Substitutions in a minibinder against Tepidimonas taiwanensis 8-oxo-dGTP diphosphatase

The binder covers a patch of loops and strands on 8-oxo-dGTP diphosphatase from Tepidimonas taiwanensis, where basic side chains lie among aromatic and small nonpolar ones. It has 63 residues and meets this surface mainly through helix 1, helix 4 and its C-terminus. All structures and changes in binding described here are computed, not measured.

Target sequence: MSGSAIGRRRPLHEGMRSPTEVLTVDPASDVLIVHPEQPRVGDRRLIDVAVGIVWDGQGRFLLTTRPPGKAYAGYWEFPGGKLEAGETVAQALTRELHEEIGIDVHAVQPWREWVVDYPHARVRLHVGCVWDWSGALHMREGQQSAWQHLPVNVSPVLPGTVPILEALGHARDMRAFPMTRPPTQG

Starting binder, the first working design: QLTMAELINKIATAVENPDGKEEYEKMIEELEKVDGKSAARLKKFEFTEEGRKKLMEELEKFV

A model of the two together, with the target as the first chain:
């Protein structure tokens, strides 16, 4: 007799998942694929996007809204953008965070990847953590910004952001990276 | 009134369907009311087999 019914994971942000959201796992790679609506049929181009968990050093991370003219305009997300040809994730985040929010990134710690299969685009989401940065925030694209703790108090949240927030909640419960600053490299 | 988020995704869904021309046209009309620049970008392409491929490429730019 198993006690496995005990300890079921609770959602960390109630209502973040839409009723139409579907999760699948690619059987070849075990990569989690988030479908904000029904699963899409056919071979679709994969767009690489980098997003940054920017830490304030006081236990908060930054969320910003998607700017006007984008899919999901006004939804809260981690800041970032599309990789350009030949860029690493760190290079893309450094460029995008400077352009969008005005900061100078000094280091990026890679963390996790997800695929998010929106109706308009299939995105491979590369999540990097940004503890080491300087400058002052300047929202340069008409976005709103907010420093957040879990559970977040902003709405609506982009579907691709939901699994990141869930993974952060788990890391918080374990007192683990990326909720803690990584050791300084000697 | 549909939001920008809803419209872009409904348009993408219609474009994936070869028989989706009527729904696509309805959603483009709604998009014109919300964001005329985005509607103009999409209206450059016809709802044909080749045009739908170009429409999907354009829709991806909303990422």
């Amino acid at each position: 007799m198993s006690g496995s019914a005990i300890g079921r994971r609770r959602p960390l942000h109630e209502g973040m998942r839409s009723p139409t959201e579907v999760l699948t796992v690619d059987p070849a790679s075990d990569v989690l694929i988030v479908h904000p609506e029904q699963p899409r049929v056919g071979d679709r181009r994969l767009i690489d996007v980098a997003v940054g968990i920017v830490w304030d050093g006081q236990g908060r991370f930054l969320l910003t809204t998607r700017p006007p003219g984008k899919a999901y305009a006004g939804y809260w997300e981690f800041p970032g953008g599309k990789l350009e040809a030949g860029e690493t994730v760190a290079q893309a985040l450094t460029r995008e965070l400077h352009e969008e929010i005005g900061i100078d990134v000094h280091a990026v710690q890679p963390w996790r990847e997800w695929v998010v299969d929106y109706p308009h685009a299939r995105v491979r989401l590369h999540v990097g953590c940004v503890w080491d940065w300087s400058g002052a925030l300047h929202m340069r694209e008409g976005q709103q910004s907010a420093w957040q703790h879990l559970p977040v108090n902003v709405s609506p949240v982009l579907p691709g952001t939901v699994p990141i927030l869930e993974a952060l909640g788990h890391a918080r419960d374990m007192r683990a990276f990326p909720m803690t600053r990584p050791p300084t490299q000697g | 009134q549909l939001t920008m988020a809803e419209l872009i995704n409904k348009i993408a869904t219609a474009v994936e369907n070869p028989d989706g021309k009527e729904e696509y046209e309805k959603m483009i009309e709604e998009l014109e009311k919300v964001d005329g620049k985005s509607a103009a970008r999409l209206k450059k392409f016809e709802f044909t087999e080749e045009g739908r491929k170009k429409l999907m490429e354009e829709l991806e730019k909303f990422v």

Trial 1. Glu60→Leu replaces a helix 4 residue that forms a salt bridge with target Arg45 and rests against target Ile47 and Ala121. Relative to the working design, it makes the predicted interaction weaker. The variant has no reliable pose, so its contacts are unknown. Leucine could suit the nonpolar neighbours, but may fit poorly beside a charged arginine. Glu60 stays.

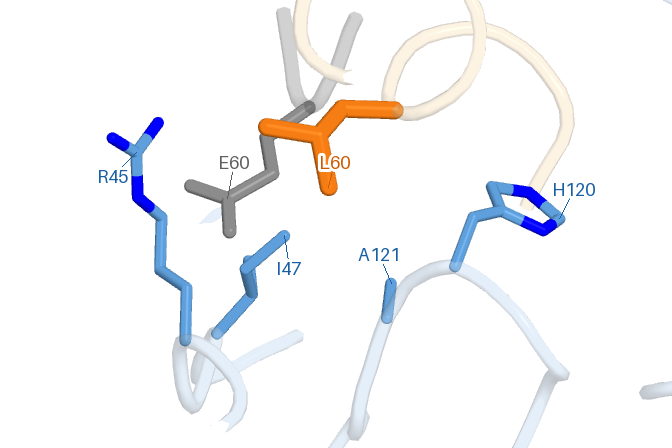
Glu60→Leu near target Arg45, Ile47 and Ala121, with the old side chain gray, the new one orange and the target's residues blue. Dashes in these pictures mark polar contacts in a single prediction; a bond that most other predictions lack is treated as absent in the text.

Trial 2. Leu59→Glu, Phe62→Glu and Val63→Ser come together. Leu59 grazes target His120. Phe62 lies against target Ala71 and hydrogen-bonds through its backbone to Ala71 and Arg66. Val63 also bonds to Arg66 through its backbone, and contacts target Lys82 and Val123. In the prediction, this variant seems to bind far less strongly than the working design. No dependable pose emerges. Losing so much nonpolar surface is a plausible cause, but no single substitution can be blamed, and all are dropped.

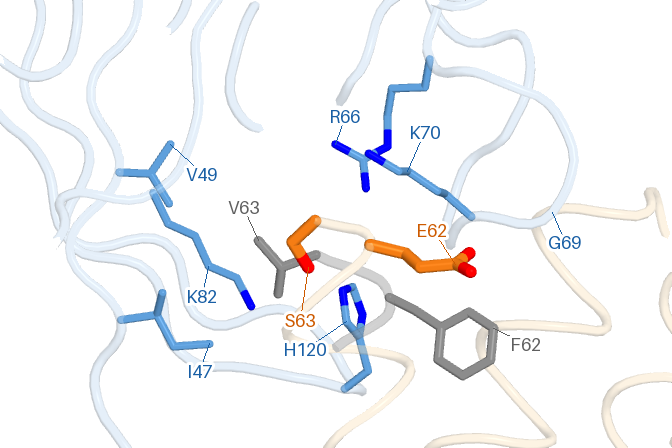
Val63→Ser and Phe62→Glu near target Arg66, Lys70 and Lys82.

Trial 3. Val63→Glu alone changes the terminal residue that sits against target Lys82 and Val123. The predicted call is essentially no change in binding. Glu63 keeps the old contacts and adds a salt bridge to target Arg66, a hydrogen bond to His120 and a backbone hydrogen bond to Lys70. Elsewhere, binder Asn9 gains packing on target Tyr72, while binder Ile8 loses His120. The new polar bonds may only repay the cost of taking a charge out of water. Val63 stays.

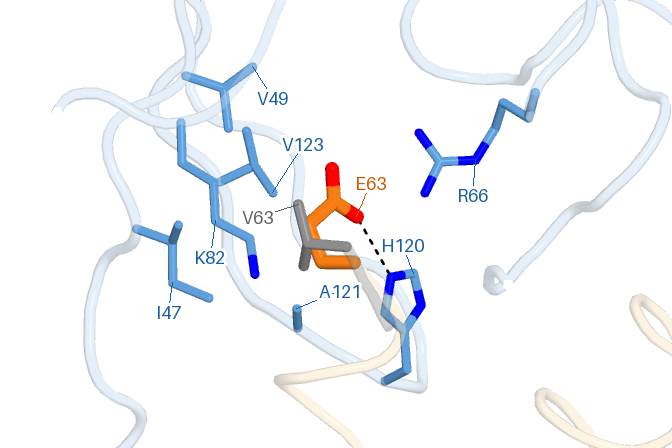
Val63→Glu among target Arg66, Lys82, His120 and Val123.

Trial 4. Glu60→Gln removes the charge that pairs with target Arg45 while keeping the side chain's shape. The modelled variant looks like neither a better nor a worse binder than the working design. Gln60 still rests on target Ile47 and Ala121 without the salt bridge, and the backbone bond from binder Val63 moves from target Arg66 to Lys70. The charge therefore appears dispensable, and leucine's loss more likely reflects polarity or shape. The substitution is not kept.

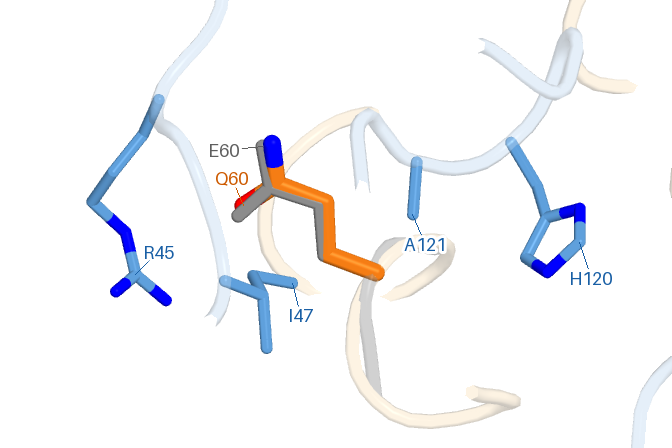
Glu60→Gln beside target Arg45, Ile47 and Ala121.

Trial 5. Glu60→Tyr puts an aromatic ring in place of the acid beside target Arg45, Ile47 and Ala121. I'd call it a loser for predicted binding. The model cannot place this variant with confidence. Taken with leucine and glutamine, the result suggests that the site prefers a flexible side chain with a polar tip. Glu60 remains.

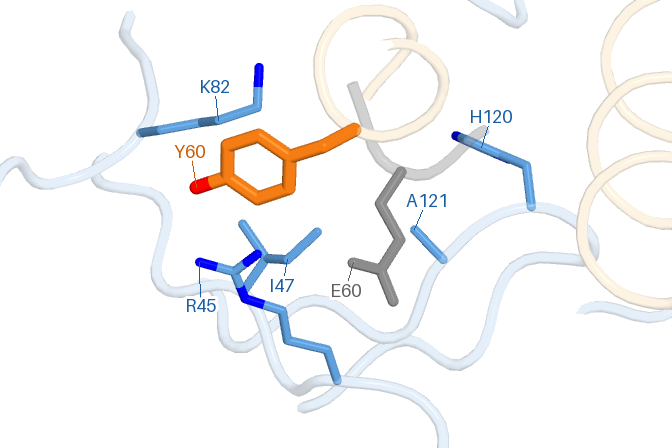
Glu60→Tyr with target Arg45, Ile47, Lys82 and Ala121.

Trial 6. Met56→Gln alters a helix 4 residue that only brushes target Arg44, Pro119 and His120. Relative to the working design, it makes the computed interaction much stronger. Gln56 just reaches His120, and binder Ile8 loses its contact there, so the contacts do not explain the gain. An amide may simply suit this polar rim better than methionine. Gln56 enters the working design.

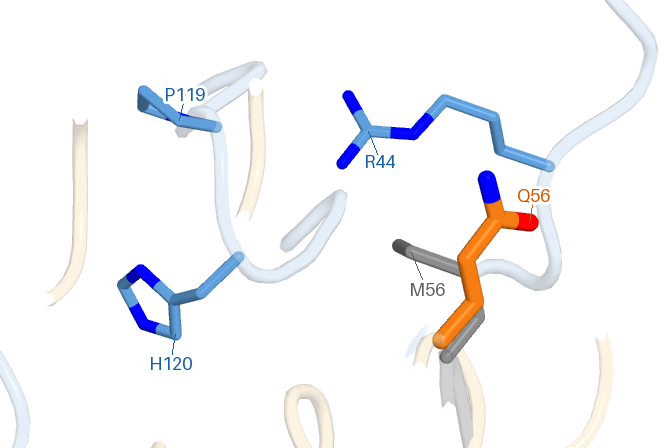
Met56→Gln near target Arg44, Pro119 and His120.

Trial 7. Asn9→Leu replaces a helix 1 amide that hydrogen-bonds to target Tyr72 and lies against Tyr72 and Pro119. This variant is predicted to bind far less strongly than the working design. Leu9 touches Tyr72, Pro119 and His120, but its side chain cannot hydrogen-bond. Binder Ala5 also loses target Tyr75, and binder Leu59 loses His120. Nonpolar contact seems a poor exchange for the amide's bond, and Asn9 stays.

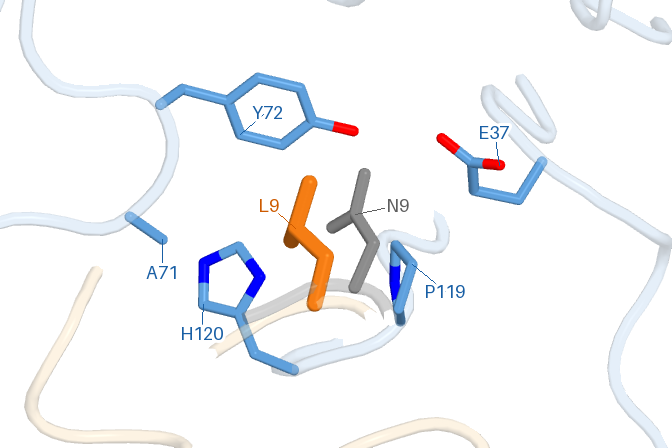
Asn9→Leu among target Tyr72, Pro119 and His120.

Trial 8. Phe62→Gln removes the ring that lies on target Lys70 and Ala71, at a residue whose backbone bonds to Arg66 and Ala71. The predicted call is a large reduction in binding. No trustworthy pose is found. Glutamine has the same backbone groups, so the likely loss is the ring's packing, which may hold those groups in place. Phe62 stays.

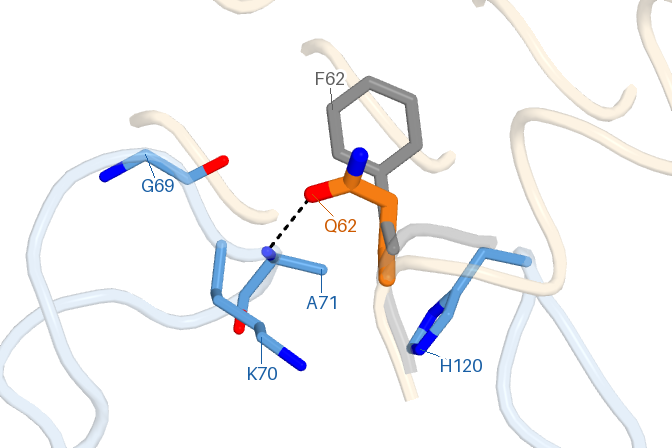
Phe62→Gln beside target Gly69, Lys70 and Ala71.

Trial 9. Met4→Leu, Leu59→Ala and Phe62→Leu change residues that contact, respectively, target Gly69, His120, and the Lys70 and Ala71 pair. The modelled variant looks like a far worse binder than the working design. Its pose is too uncertain to read. The result fits a need for the ring at position 62, but either of the other substitutions could be responsible. None is kept.

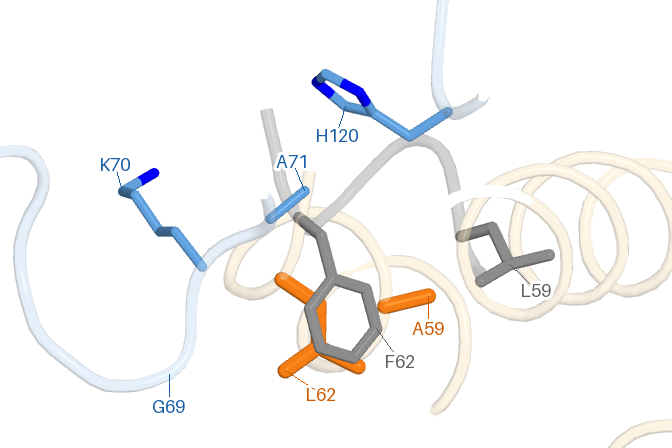
Phe62→Leu and Leu59→Ala near target Lys70, Ala71 and His120.

Trial 10. Ala12→Trp greatly enlarges a helix 1 side chain that sits against target Pro119 and His120. I'd call it a heavy loser for predicted binding. The pose shifts, and Trp12 lies on target Arg45 and Ile47 instead. Binder Ala5, Ile8 and Arg41 find new contacts, but Met4 leaves target Gly69, Ala5 leaves Tyr75, and Asn9 loses its bond to Tyr72. There is probably no room for the ring in the original arrangement. Ala12 stays.

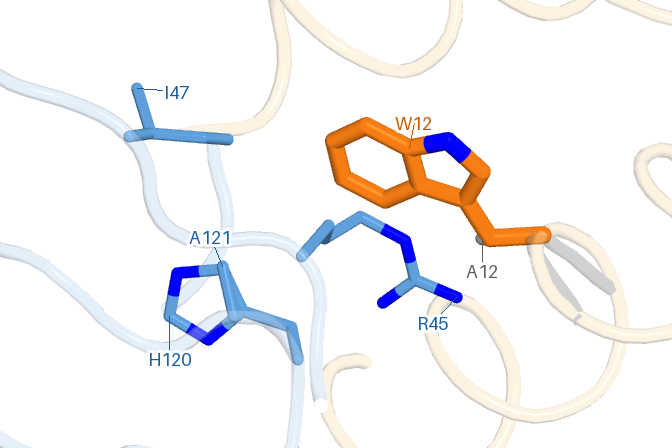
Ala12→Trp with target Arg45, Ile47, His120 and Ala121, the old binder laid onto the new pose.

Trial 11. Ala12→Gly, Glu16→Gln and Lys21→Glu come together. Ala12 contacts target Pro119 and His120, Glu16 forms a salt bridge with target Arg40, and Lys21, in helix 2, has no lasting target contact. Relative to the working design, the set makes the predicted interaction stronger. Gly12 only skims its old partners, Gln16 rests on target Arg44 and bonds to the Pro119 backbone, and Glu21 stays clear of the target. Binder Ile8 regains contact with His120, Asn9 bonds to it, and Gln56 meets Arg44, while Met4 loses Gly69. Helix 1 may sit better against the Pro119 loop, though the credit cannot be divided. All three are carried forward.

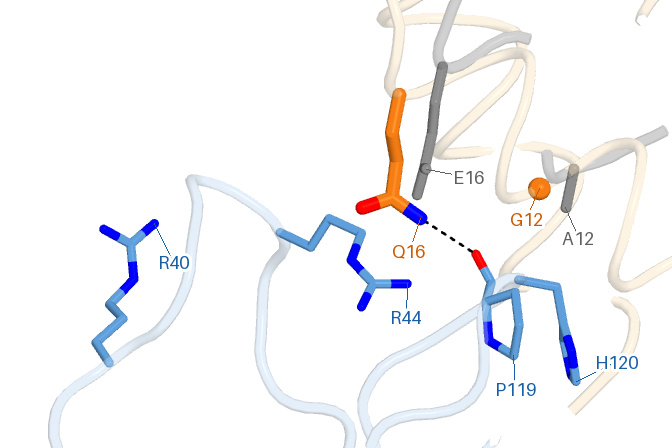
Glu16→Gln and Ala12→Gly near target Arg40, Arg44, Pro119 and His120.

Trial 12. Met4→Gln changes a helix 1 residue that now only grazes target Lys70. In the model, this variant seems to bind more strongly than the working design. Gln4 hydrogen-bonds to the backbone of target Lys70 and Tyr72. Along the same loop, binder Ile8 meets Ala71, Phe62 gains packing on Lys70, and Arg41 bonds to the Gly69 backbone. The amide probably satisfies exposed backbone groups that methionine cannot. Gln4 joins the working design.

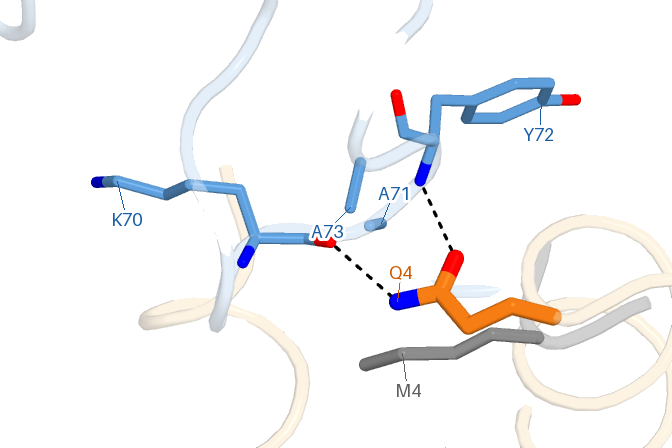
Met4→Gln along target Lys70, Ala71, Tyr72 and Ala73.

Trial 13. Asn9→Met, Thr13→Ile and Glu29→Asp are combined. Asn9 bonds to target Tyr72 and His120 and touches Pro119, Thr13 brushes Pro119, and Glu29, in helix 2, makes no steady contact. The predicted call is a sharp drop in binding. Met9 lies on target His35 and Pro119, Ile13 on Pro119, and Asp29 remains off the interface. Losing Asn9's hydrogen bonds is the likeliest cause given trial 7, although this trial does not isolate it. The set is dropped.

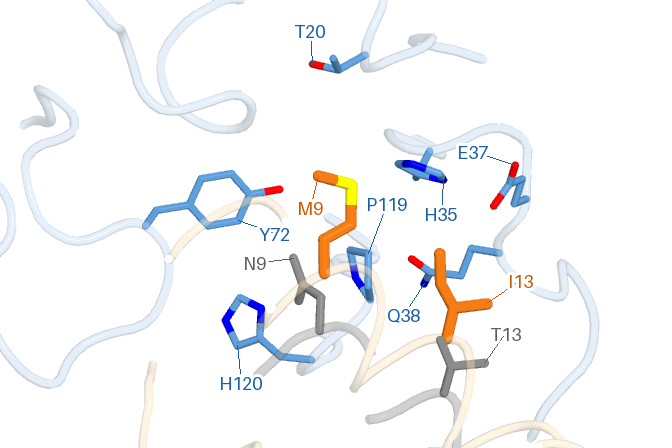
Asn9→Met and Thr13→Ile near target His35, Tyr72, Pro119 and His120.

Trial 14. Asn9→Leu is tried on the current working design, where the amide bonds to both target Tyr72 and His120. The computed variant looks like a much worse binder. Leu9 rests on Tyr72 and Pro119 and makes neither bond. The same result in two backgrounds supports a need for hydrogen bonding here, and Asn9 stays.

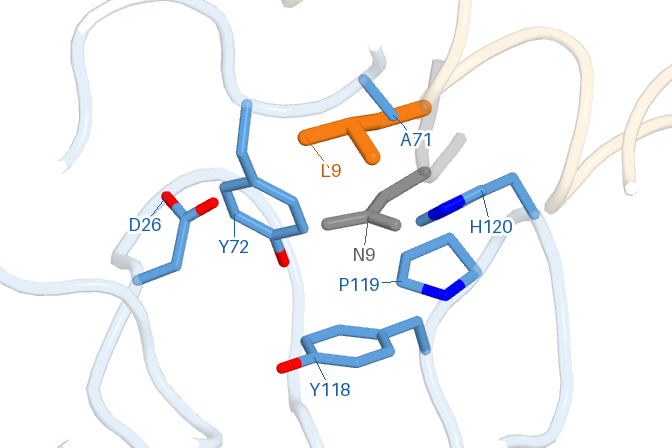
Asn9→Leu with target Ala71, Tyr72, Pro119 and His120.

Trial 15. Gln4→Trp replaces the amide bonded to the backbone of target Lys70 and Tyr72. I'd call it a loser by a wide margin for predicted binding. Trp4 spreads over target Gly69, Lys70 and Ala71 without those bonds. Binder Asn9 and Glu60 gain some packing, but Ala5 loses target Tyr75, and Ile8 loses Ala71 and His120. The bulky ring probably disturbs the seating of helix 1. Gln4 stays.

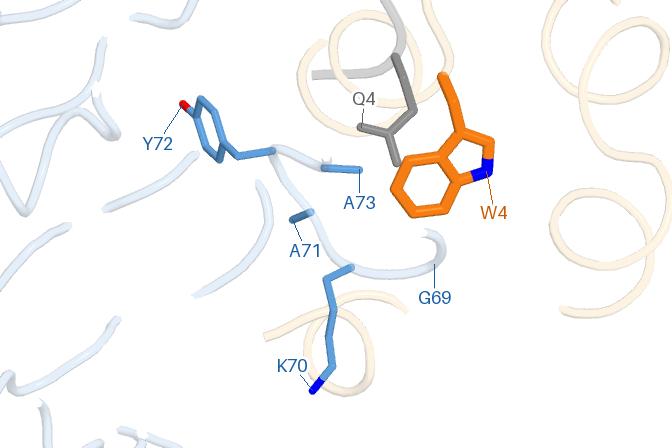
Gln4→Trp along target Gly69, Lys70, Ala71 and Tyr72.

The best design is the one from trial 12, carrying Met4→Gln, Ala12→Gly, Glu16→Gln, Lys21→Glu and Met56→Gln. Its modelled interface is confident, and its predicted binding is far stronger than the starting binder's.

Final sequence: QLTQAELINKIGTAVQNPDGEEEYEKMIEELEKVDGKSAARLKKFEFTEEGRKKLQEELEKFV

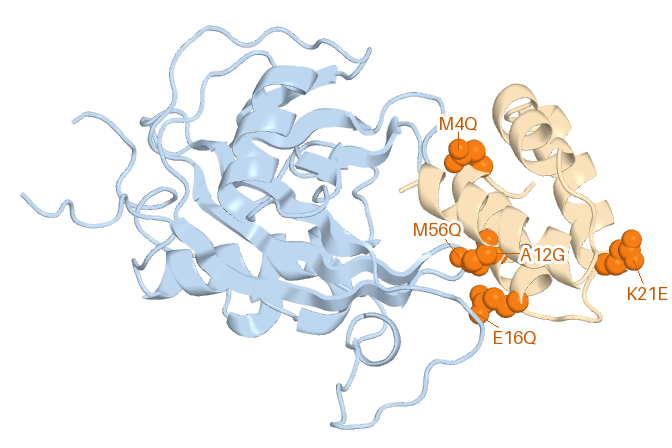
The whole final complex, with the target pale blue, the binder pale orange and the side chains that differ from the start as orange spheres.

The predictions favor a binder that hydrogen-bonds to two target loops, Gly69 to Ala73 and Pro119 to His120. Amides serve well: binder Gln4 reaches the backbone of the first, Asn9 links Tyr72 with His120, and Gln56, in the final model, bonds to the His120 backbone. Gln16 bonds to the Pro119 backbone, though its benefit is seen only alongside Gly12 and Glu21. Nonpolar packing comes from binder Ala5, Ile8, Leu59 and Phe62, of which only Phe62 is tested alone, with its ring favored over glutamine.

Position 12 is best kept small, position 60 takes glutamate or glutamine, and position 63 takes valine or glutamate. Despite the basic surface, neither removing the salt bridge at 60 nor adding one at 63 changes predicted binding appreciably. The predictions argue against tryptophan at 4 or 12, leucine or tyrosine at 60, and nonpolar replacements for Asn9.